# Reshaping a nanobody against a head-tail adaptor protein

The target was the head-tail adaptor protein from Actinomadura.

Target sequence: MGNPVGAVMGLLAATLGPDSLTVIQPGPTDAHGDPAGPDARALVAGCQVQPAGSTENNDSGDTVTTRMRVYAPAYAPVTATSRIEWNTLPWDVEGEPQVWPGPTGAPHHMEFVIVRTTG

Starting nanobody (VHH) sequence: EVQLVESGGGVVQPGGSLRLSCVASRIILGLYSVAWYRQTPGNQRDWLATIATNGGTFYADSVKGRFTVSRDNAKNTVYLQMNSLRPEDTALYYCRDETLGYWGQGTLVTVSS

In silico complex, binder last:
Amino acid sequence: MGNPVGAVMGLLAATLGPDSLTVIQPGPTDAHGDPAGPDARALVAGCQVQPAGSTENNDSGDTVTTRMRVYAPAYAPVTATSRIEWNTLPWDVEGEPQVWPGPTGAPHHMEFVIVRTTG
Amino acid sequence: EVQLVESGGGVVQPGGSLRLSCVASRIILGLYSVAWYRQTPGNQRDWLATIATNGGTFYADSVKGRFTVSRDNAKNTVYLQMNSLRPEDTALYYCRDETLGYWGQGTLVTVSS
């Protein structure tokens, strides 16, 4: 089962946590690189978002990078180029999202890090 | 594996109509934004129309008023109704899942006088 509706639509009773994310993929561009069509947006419920640390850029002295680790349903539509809205703030995906197997070897959940830089 | 399969292409005279279908396996298209593109030889794929998860529809200026995108979730299918076809609409037509990035193999539409 490659893309279970229950994990996205809440068919399964268990969730990873109480958090919801909006996943945003950039829309198409025209031949000149200008926006042509809409961004694709998808709500992903049943996630858990946890602190994963913050760093201050000592070279500039005024930027802070905040990282949150996200546990999401295994087939959440998140890629390395996705943007995330969570807690009313915009976040970028850091690195490649990874799908982890459960005890049976079937996909269990997805993990990825989201980052926000302020300054 | 996830597959998107376009069908309904063919040869039609100018002013004619065609209805294209995009059916998916292994994913539920109703959960995702789905778009139609077309490509002529030597050119990039051009975006034509999108149907969003909430049912909203969006069109490129070149096809607005002539093409209509729609969705039938019971059949896991997205359609492109093409009316008032012109010779410049001749192309290979693709559907794409805009959320996950999957492409179909394409269906050829030829509009010739």

All structures and effects on binding described here came from computational prediction, not from laboratory experiments.

## CDR1 and CDR3

The first design made the substitution G30->R in the nanobody's CDR1 (numbering is sequential along each chain), and it came out behind the starting sequence in the prediction. G30 had no stable contact with the target, and with arginine there the nanobody could not be placed reliably. The contacts did not explain why. The starting sequence remained the template, the best design so far and the base for the next substitution.

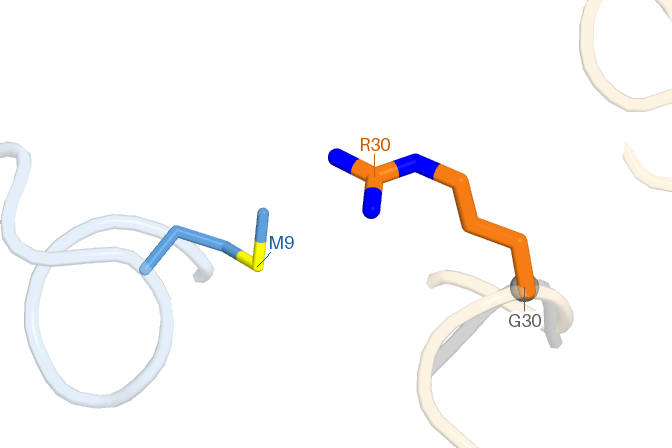
G30->R laid onto the earlier design's pose near target M9, with the old side chain in gray, the new one in orange and the target in blue. Each close-up shows one of several predicted models, with close polar atoms joined by dashes; only those that persist from model to model count as bonds in the text.

T99->E, in CDR3, also fell behind the template. The binder's T99 had made a backbone hydrogen bond to target Q25 and rested against target P77, whereas the glutamate version found no dependable binding position. A negative charge may have been costly so close to the nonpolar proline ring.

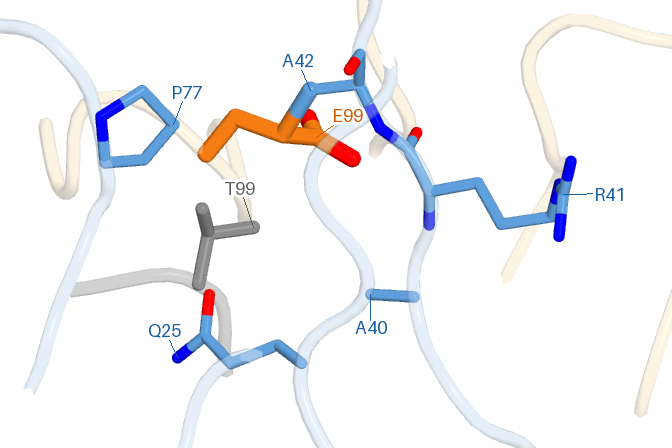
T99->E with target residues Q25, A40, R41, A42 and P77.

G30->R + T99->L came out far ahead in the prediction and became the template. The binder's L99 gave up threonine's hydrogen bond but packed against target A40, R41 and A42 as well as P77. Binder T53 gained a hydrogen bond to the backbone of target R41, while R30 made no lasting contact. Since G30->R alone had fallen behind, the gain pointed to the leucine, whose larger, nonpolar side chain probably covered this patch better.

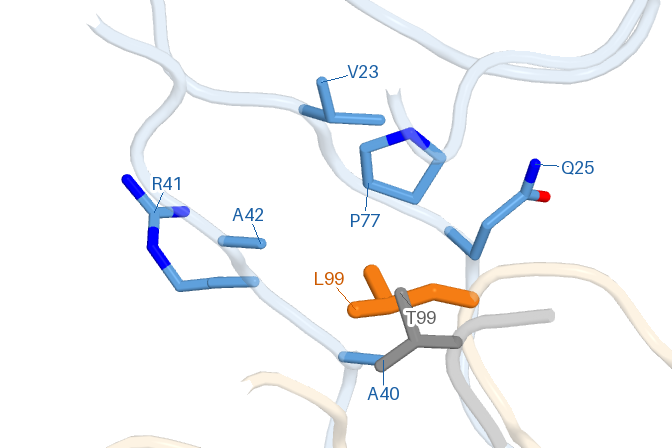
T99->L among target residues V23, Q25, A40, R41, A42 and P77.

With L31->M in CDR1, the prediction was about level, and the template kept its leucine. L31 had only grazed target P4 and A42, and methionine held no consistent contact. In this template there seemed to be little packing to lose.

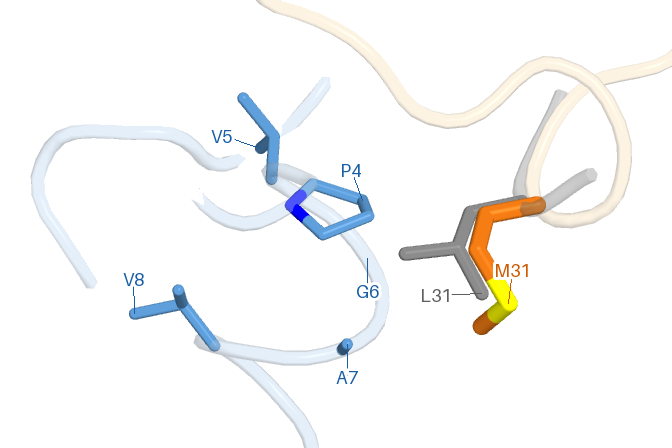
L31->M with the target stretch from P4 to V8.

E98->D in CDR3 landed far behind. The binder's E98 had only brushed target Q25 and A40, yet shortening it by one carbon, with the charge unchanged, left no trustworthy model of the complex. Such light contacts did not account for so large an effect.

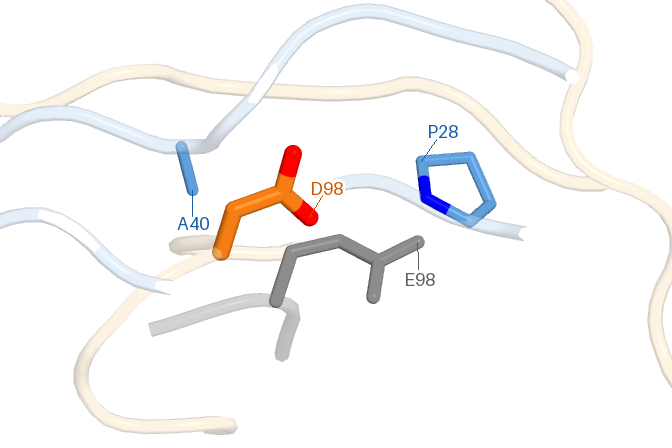
E98->D beside target residues P28 and A40.

The prediction put L99->Q far behind the template. Leucine had lain against target A40, R41, A42 and P77, and with glutamine the nanobody's placement became uncertain. The two side chains are similar in size, which suggested that the polar amide was a poor match for this patch.

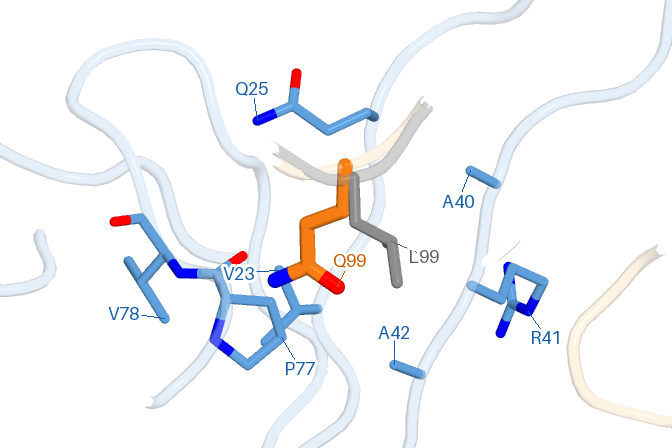
L99->Q laid onto the earlier design's pose, with target residues including A40, R41, A42 and P77.

One position along, L100->R came out ahead and was carried into the template. Arginine kept leucine's packing against target P77 and added a hydrogen bond to the backbone of target Y75. Its shape probably let it do both jobs, since a hydrocarbon stem can lie on a proline while the charged tip reaches a backbone carbonyl.

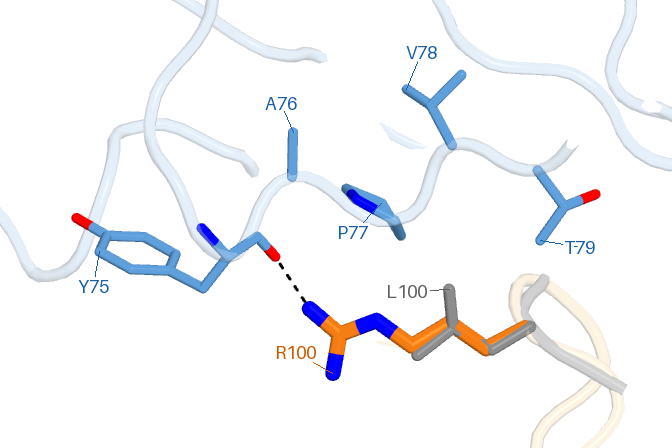
L100->R along the target loop from Y75 to T79.

Y32->W in CDR1 moved the design far ahead in the prediction, making it the new template. The binder's Y32 had leaned on target P77, but tryptophan made no persistent target contact. Instead, its neighbor L31 gained packing against target A42, V44 and Y75, while binder S33 lost its packing against target A40, and binder L99 against target A42. The benefit was therefore likely indirect, with the larger ring perhaps arranging CDR1 so that L31 could reach a hydrophobic patch.

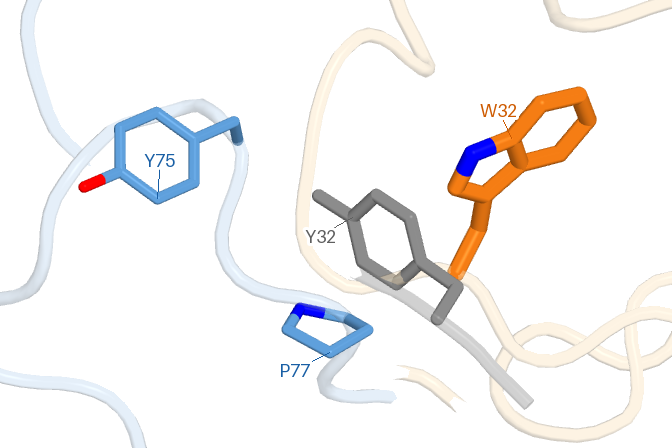
Y32->W with target residues Y75 and P77.

## The surface around target P77

L31->F finished behind the template. The binder's leucine had touched target A42, V44, Y75 and P77, and phenylalanine kept all of these except V44. Binder L99 also exchanged target V23 for A42. A flat, rigid ring apparently fitted this surface less well than a branched chain, although both are hydrophobic.

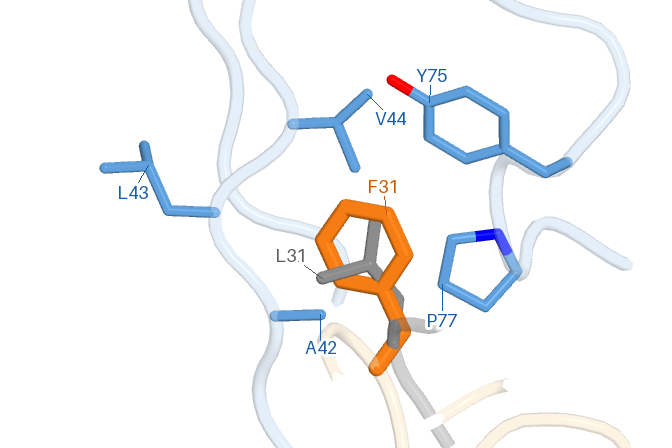
L31->F with target residues A42, L43, V44, Y75 and P77.

In CDR3, L99->Y came out far behind in the prediction. Leucine had been nestled among target V23, A40, R41 and P77, but the tyrosine design gave no convincing bound arrangement. The long ring and its polar hydroxyl may have been more than the site could accommodate.

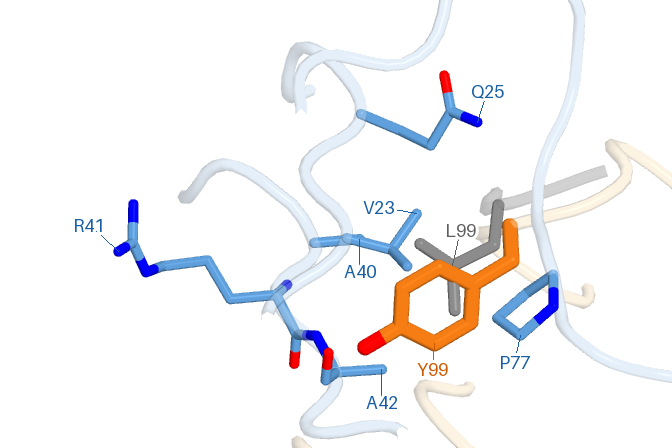
L99->Y among target residues V23, Q25, A40, R41, A42 and P77.

L31->P trailed the template by a wide margin. Proline kept none of leucine's packing against target A42, V44, Y75 and P77, the nanobody shifted on the target, and binder L99 lost target V23. Proline has little reach and restricts the backbone, so it may have both emptied the patch and distorted CDR1.

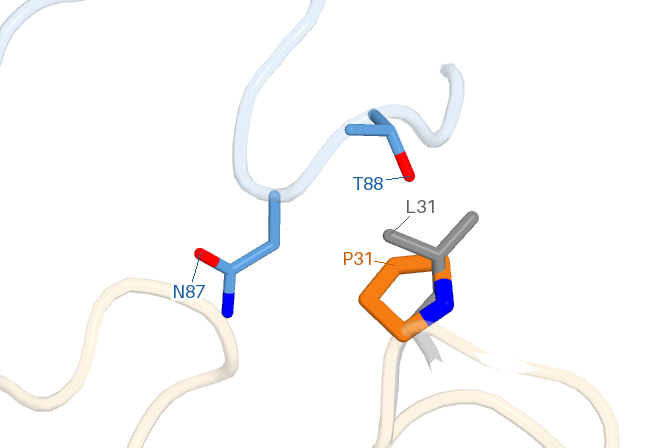
L31->P with the old binder laid onto the new pose, showing target residues N87 and T88.

R100->L, which restored the original residue, came out behind, so arginine stayed. Leucine still sat against target P77, but its side chain could not hydrogen-bond to the backbone of target Y75. Binder L31 also lost target V44, while binder L99 picked up target A42. Arginine had now been favored with either tyrosine or tryptophan at binder position 32, which supported a role for its hydrogen bond.

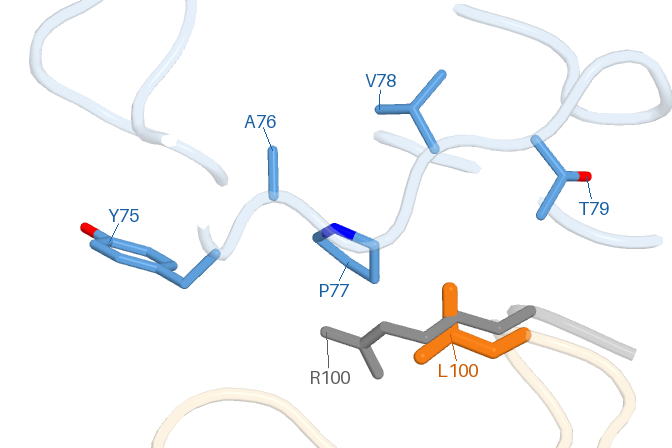
R100->L along the target loop from Y75 to T79.

The pair L31->Y + E98->I fell far behind in the prediction. In the template, L31 had covered the patch around target V44 and Y75, and E98 had lightly touched target Q25, P28 and A40. The new design yielded no reliable complex in which to compare contacts. Neither substitution was tried alone, so the loss could not be assigned to either.

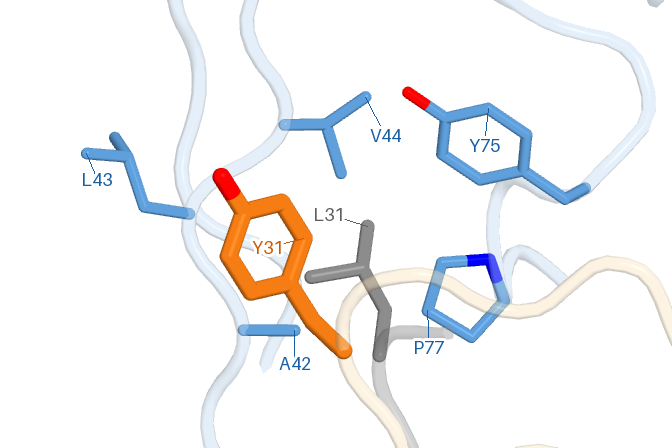
L31->Y laid onto the earlier design's pose, with target residues A42, L43, V44, Y75 and P77.

## The surface around target P28, P38 and A40

E98->K left the design far behind the template. Glutamate's glancing contacts with target Q25, P28 and A40 gave way to a nanobody with no clear binding position. Reversing the charge could have mattered, but aspartate had kept the charge and also fared badly. One possibility was that glutamate's particular length and charge together helped to shape CDR3.

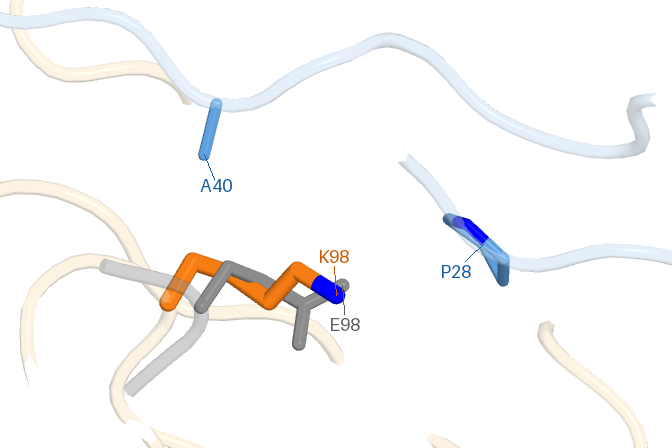
E98->K laid onto the earlier design's pose, beside target residues P28 and A40.

F58->Y, in CDR2, came out roughly even with the template and was not adopted. Both rings packed against target P38. Aromatic faces often pair well with proline, and the extra hydroxyl appeared neither to help nor to interfere.

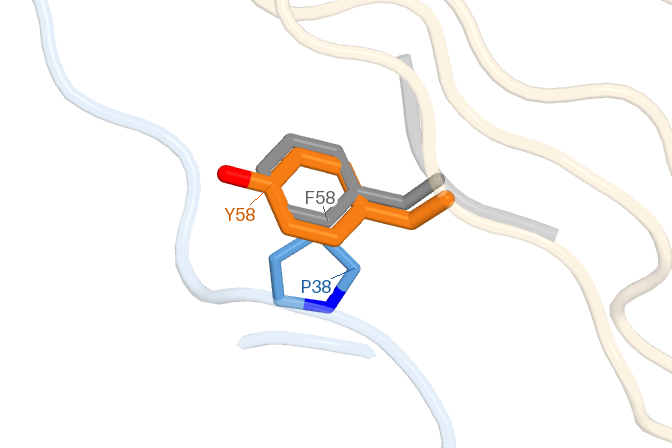
F58->Y beside target residue P38.

For T50->I + E98->K, the predicted result was far behind. The binder's T50 had rested on target P38, and E98 had skimmed the surface near target A40, but with both replaced the complex could not be modelled with confidence. E98->K had done the same on its own, so this design revealed little about isoleucine at position 50.

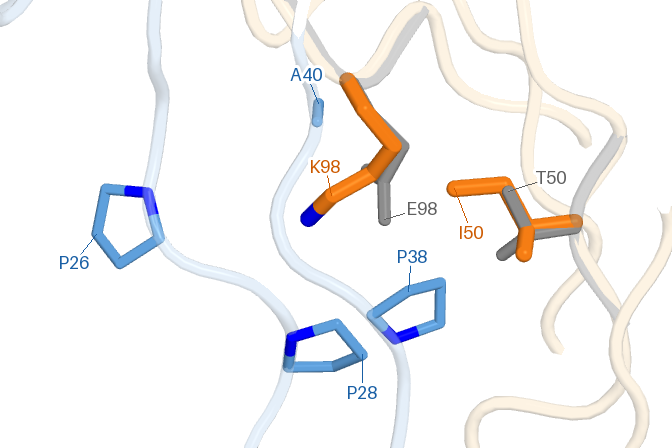
T50->I + E98->K laid onto the earlier design's pose, with target residues P26, P28, P38 and A40.

S33->K in CDR1 dropped far behind the template. Serine had made only faint contact with target A40, and the lysine design settled into no credible binding arrangement. A small residue with little contact can still sit where space is tight, and there may have been no room for a long, charged chain.

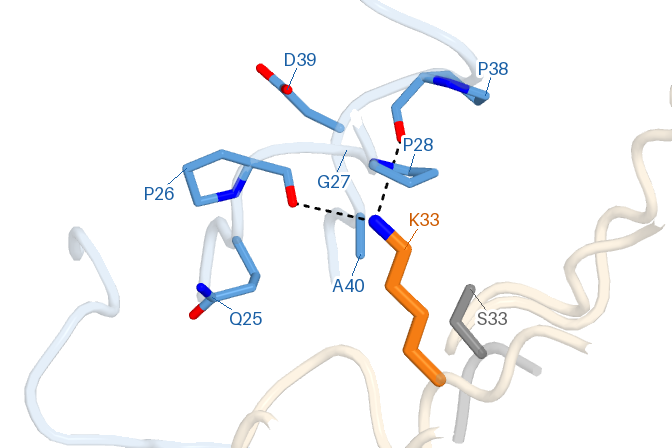
S33->K with target residues Q25 to P28 and P38 to A40.

E98->D + L99->F came out far behind in the prediction. The binder's F99 kept leucine's partners and added target Q25 and A42, while D98 still grazed target Q25 and A40 but no longer P28. The nanobody shifted, however: its W32 met target A42 and P77, and its L31 lost target A42, V44 and Y75. Wider contact at one position thus came with losses at another. Because E98->D alone had fallen far behind an earlier template, phenylalanine's own effect remained unclear.

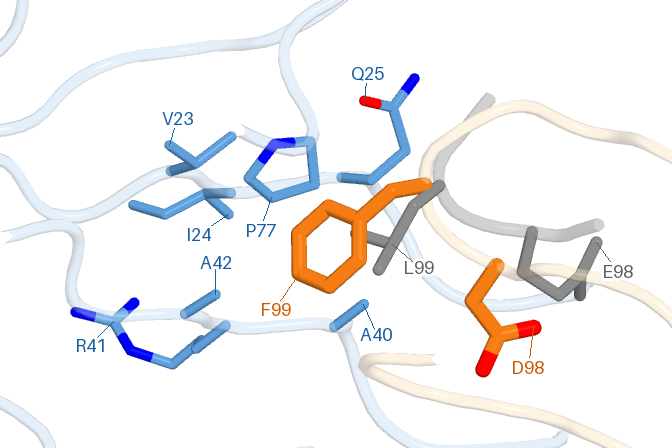
E98->D + L99->F with target residues including V23, Q25, A40, A42 and P77.

## The whole interface

The best design overall carried G30->R + Y32->W + T99->L + L100->R, and it came out far ahead of the starting nanobody, with a confidently predicted interface.

Final sequence: EVQLVESGGGVVQPGGSLRLSCVASRIILRLWSVAWYRQTPGNQRDWLATIATNGGTFYADSVKGRFTVSRDNAKNTVYLQMNSLRPEDTALYYCRDELRGYWGQGTLVTVSS

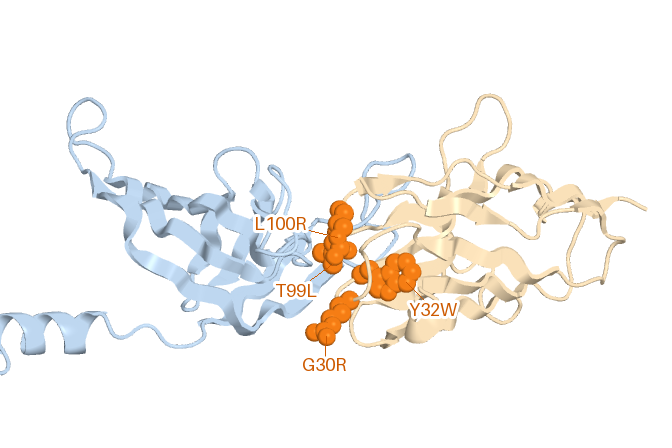
The whole final complex, with the target in pale blue, the binder in pale orange and the side chains that differ from the start as orange spheres.

Against this target, the predictions favored leucine at binder positions 31 and 99, both touching target P77. L31 also covered target A42, V44 and Y75, and L99 covered target V23, A40 and R41. They favored arginine at position 100, which combined packing against target P77 with a hydrogen bond to the backbone of target Y75. Tryptophan at 32, serine at 33 and glutamate at 98 were preferred despite little or no direct contact, possibly for their effects on loop shape and fit.

The rest of the modelled interface came largely from CDR2 and the framework. Binder Y37 and W47 lay against target P28, binder W47, T50 and F58 against target P38, and binder Q44 against target A31, while binder T53 hydrogen-bonded to the backbone of target R41. Of these, only position 58 was varied alone, and it accepted either phenylalanine or tyrosine. Binder R30 ended up against target Y75, but it was never shown to help by itself.

The predictions argued against glutamate, glutamine or tyrosine at binder position 99, phenylalanine or proline at 31, lysine at 33, and aspartate or lysine at 98. For the hydrophobic surface around target P77, they favored medium-sized, branched side chains over larger rings, with a hydrogen bond donor reaching the target backbone alongside.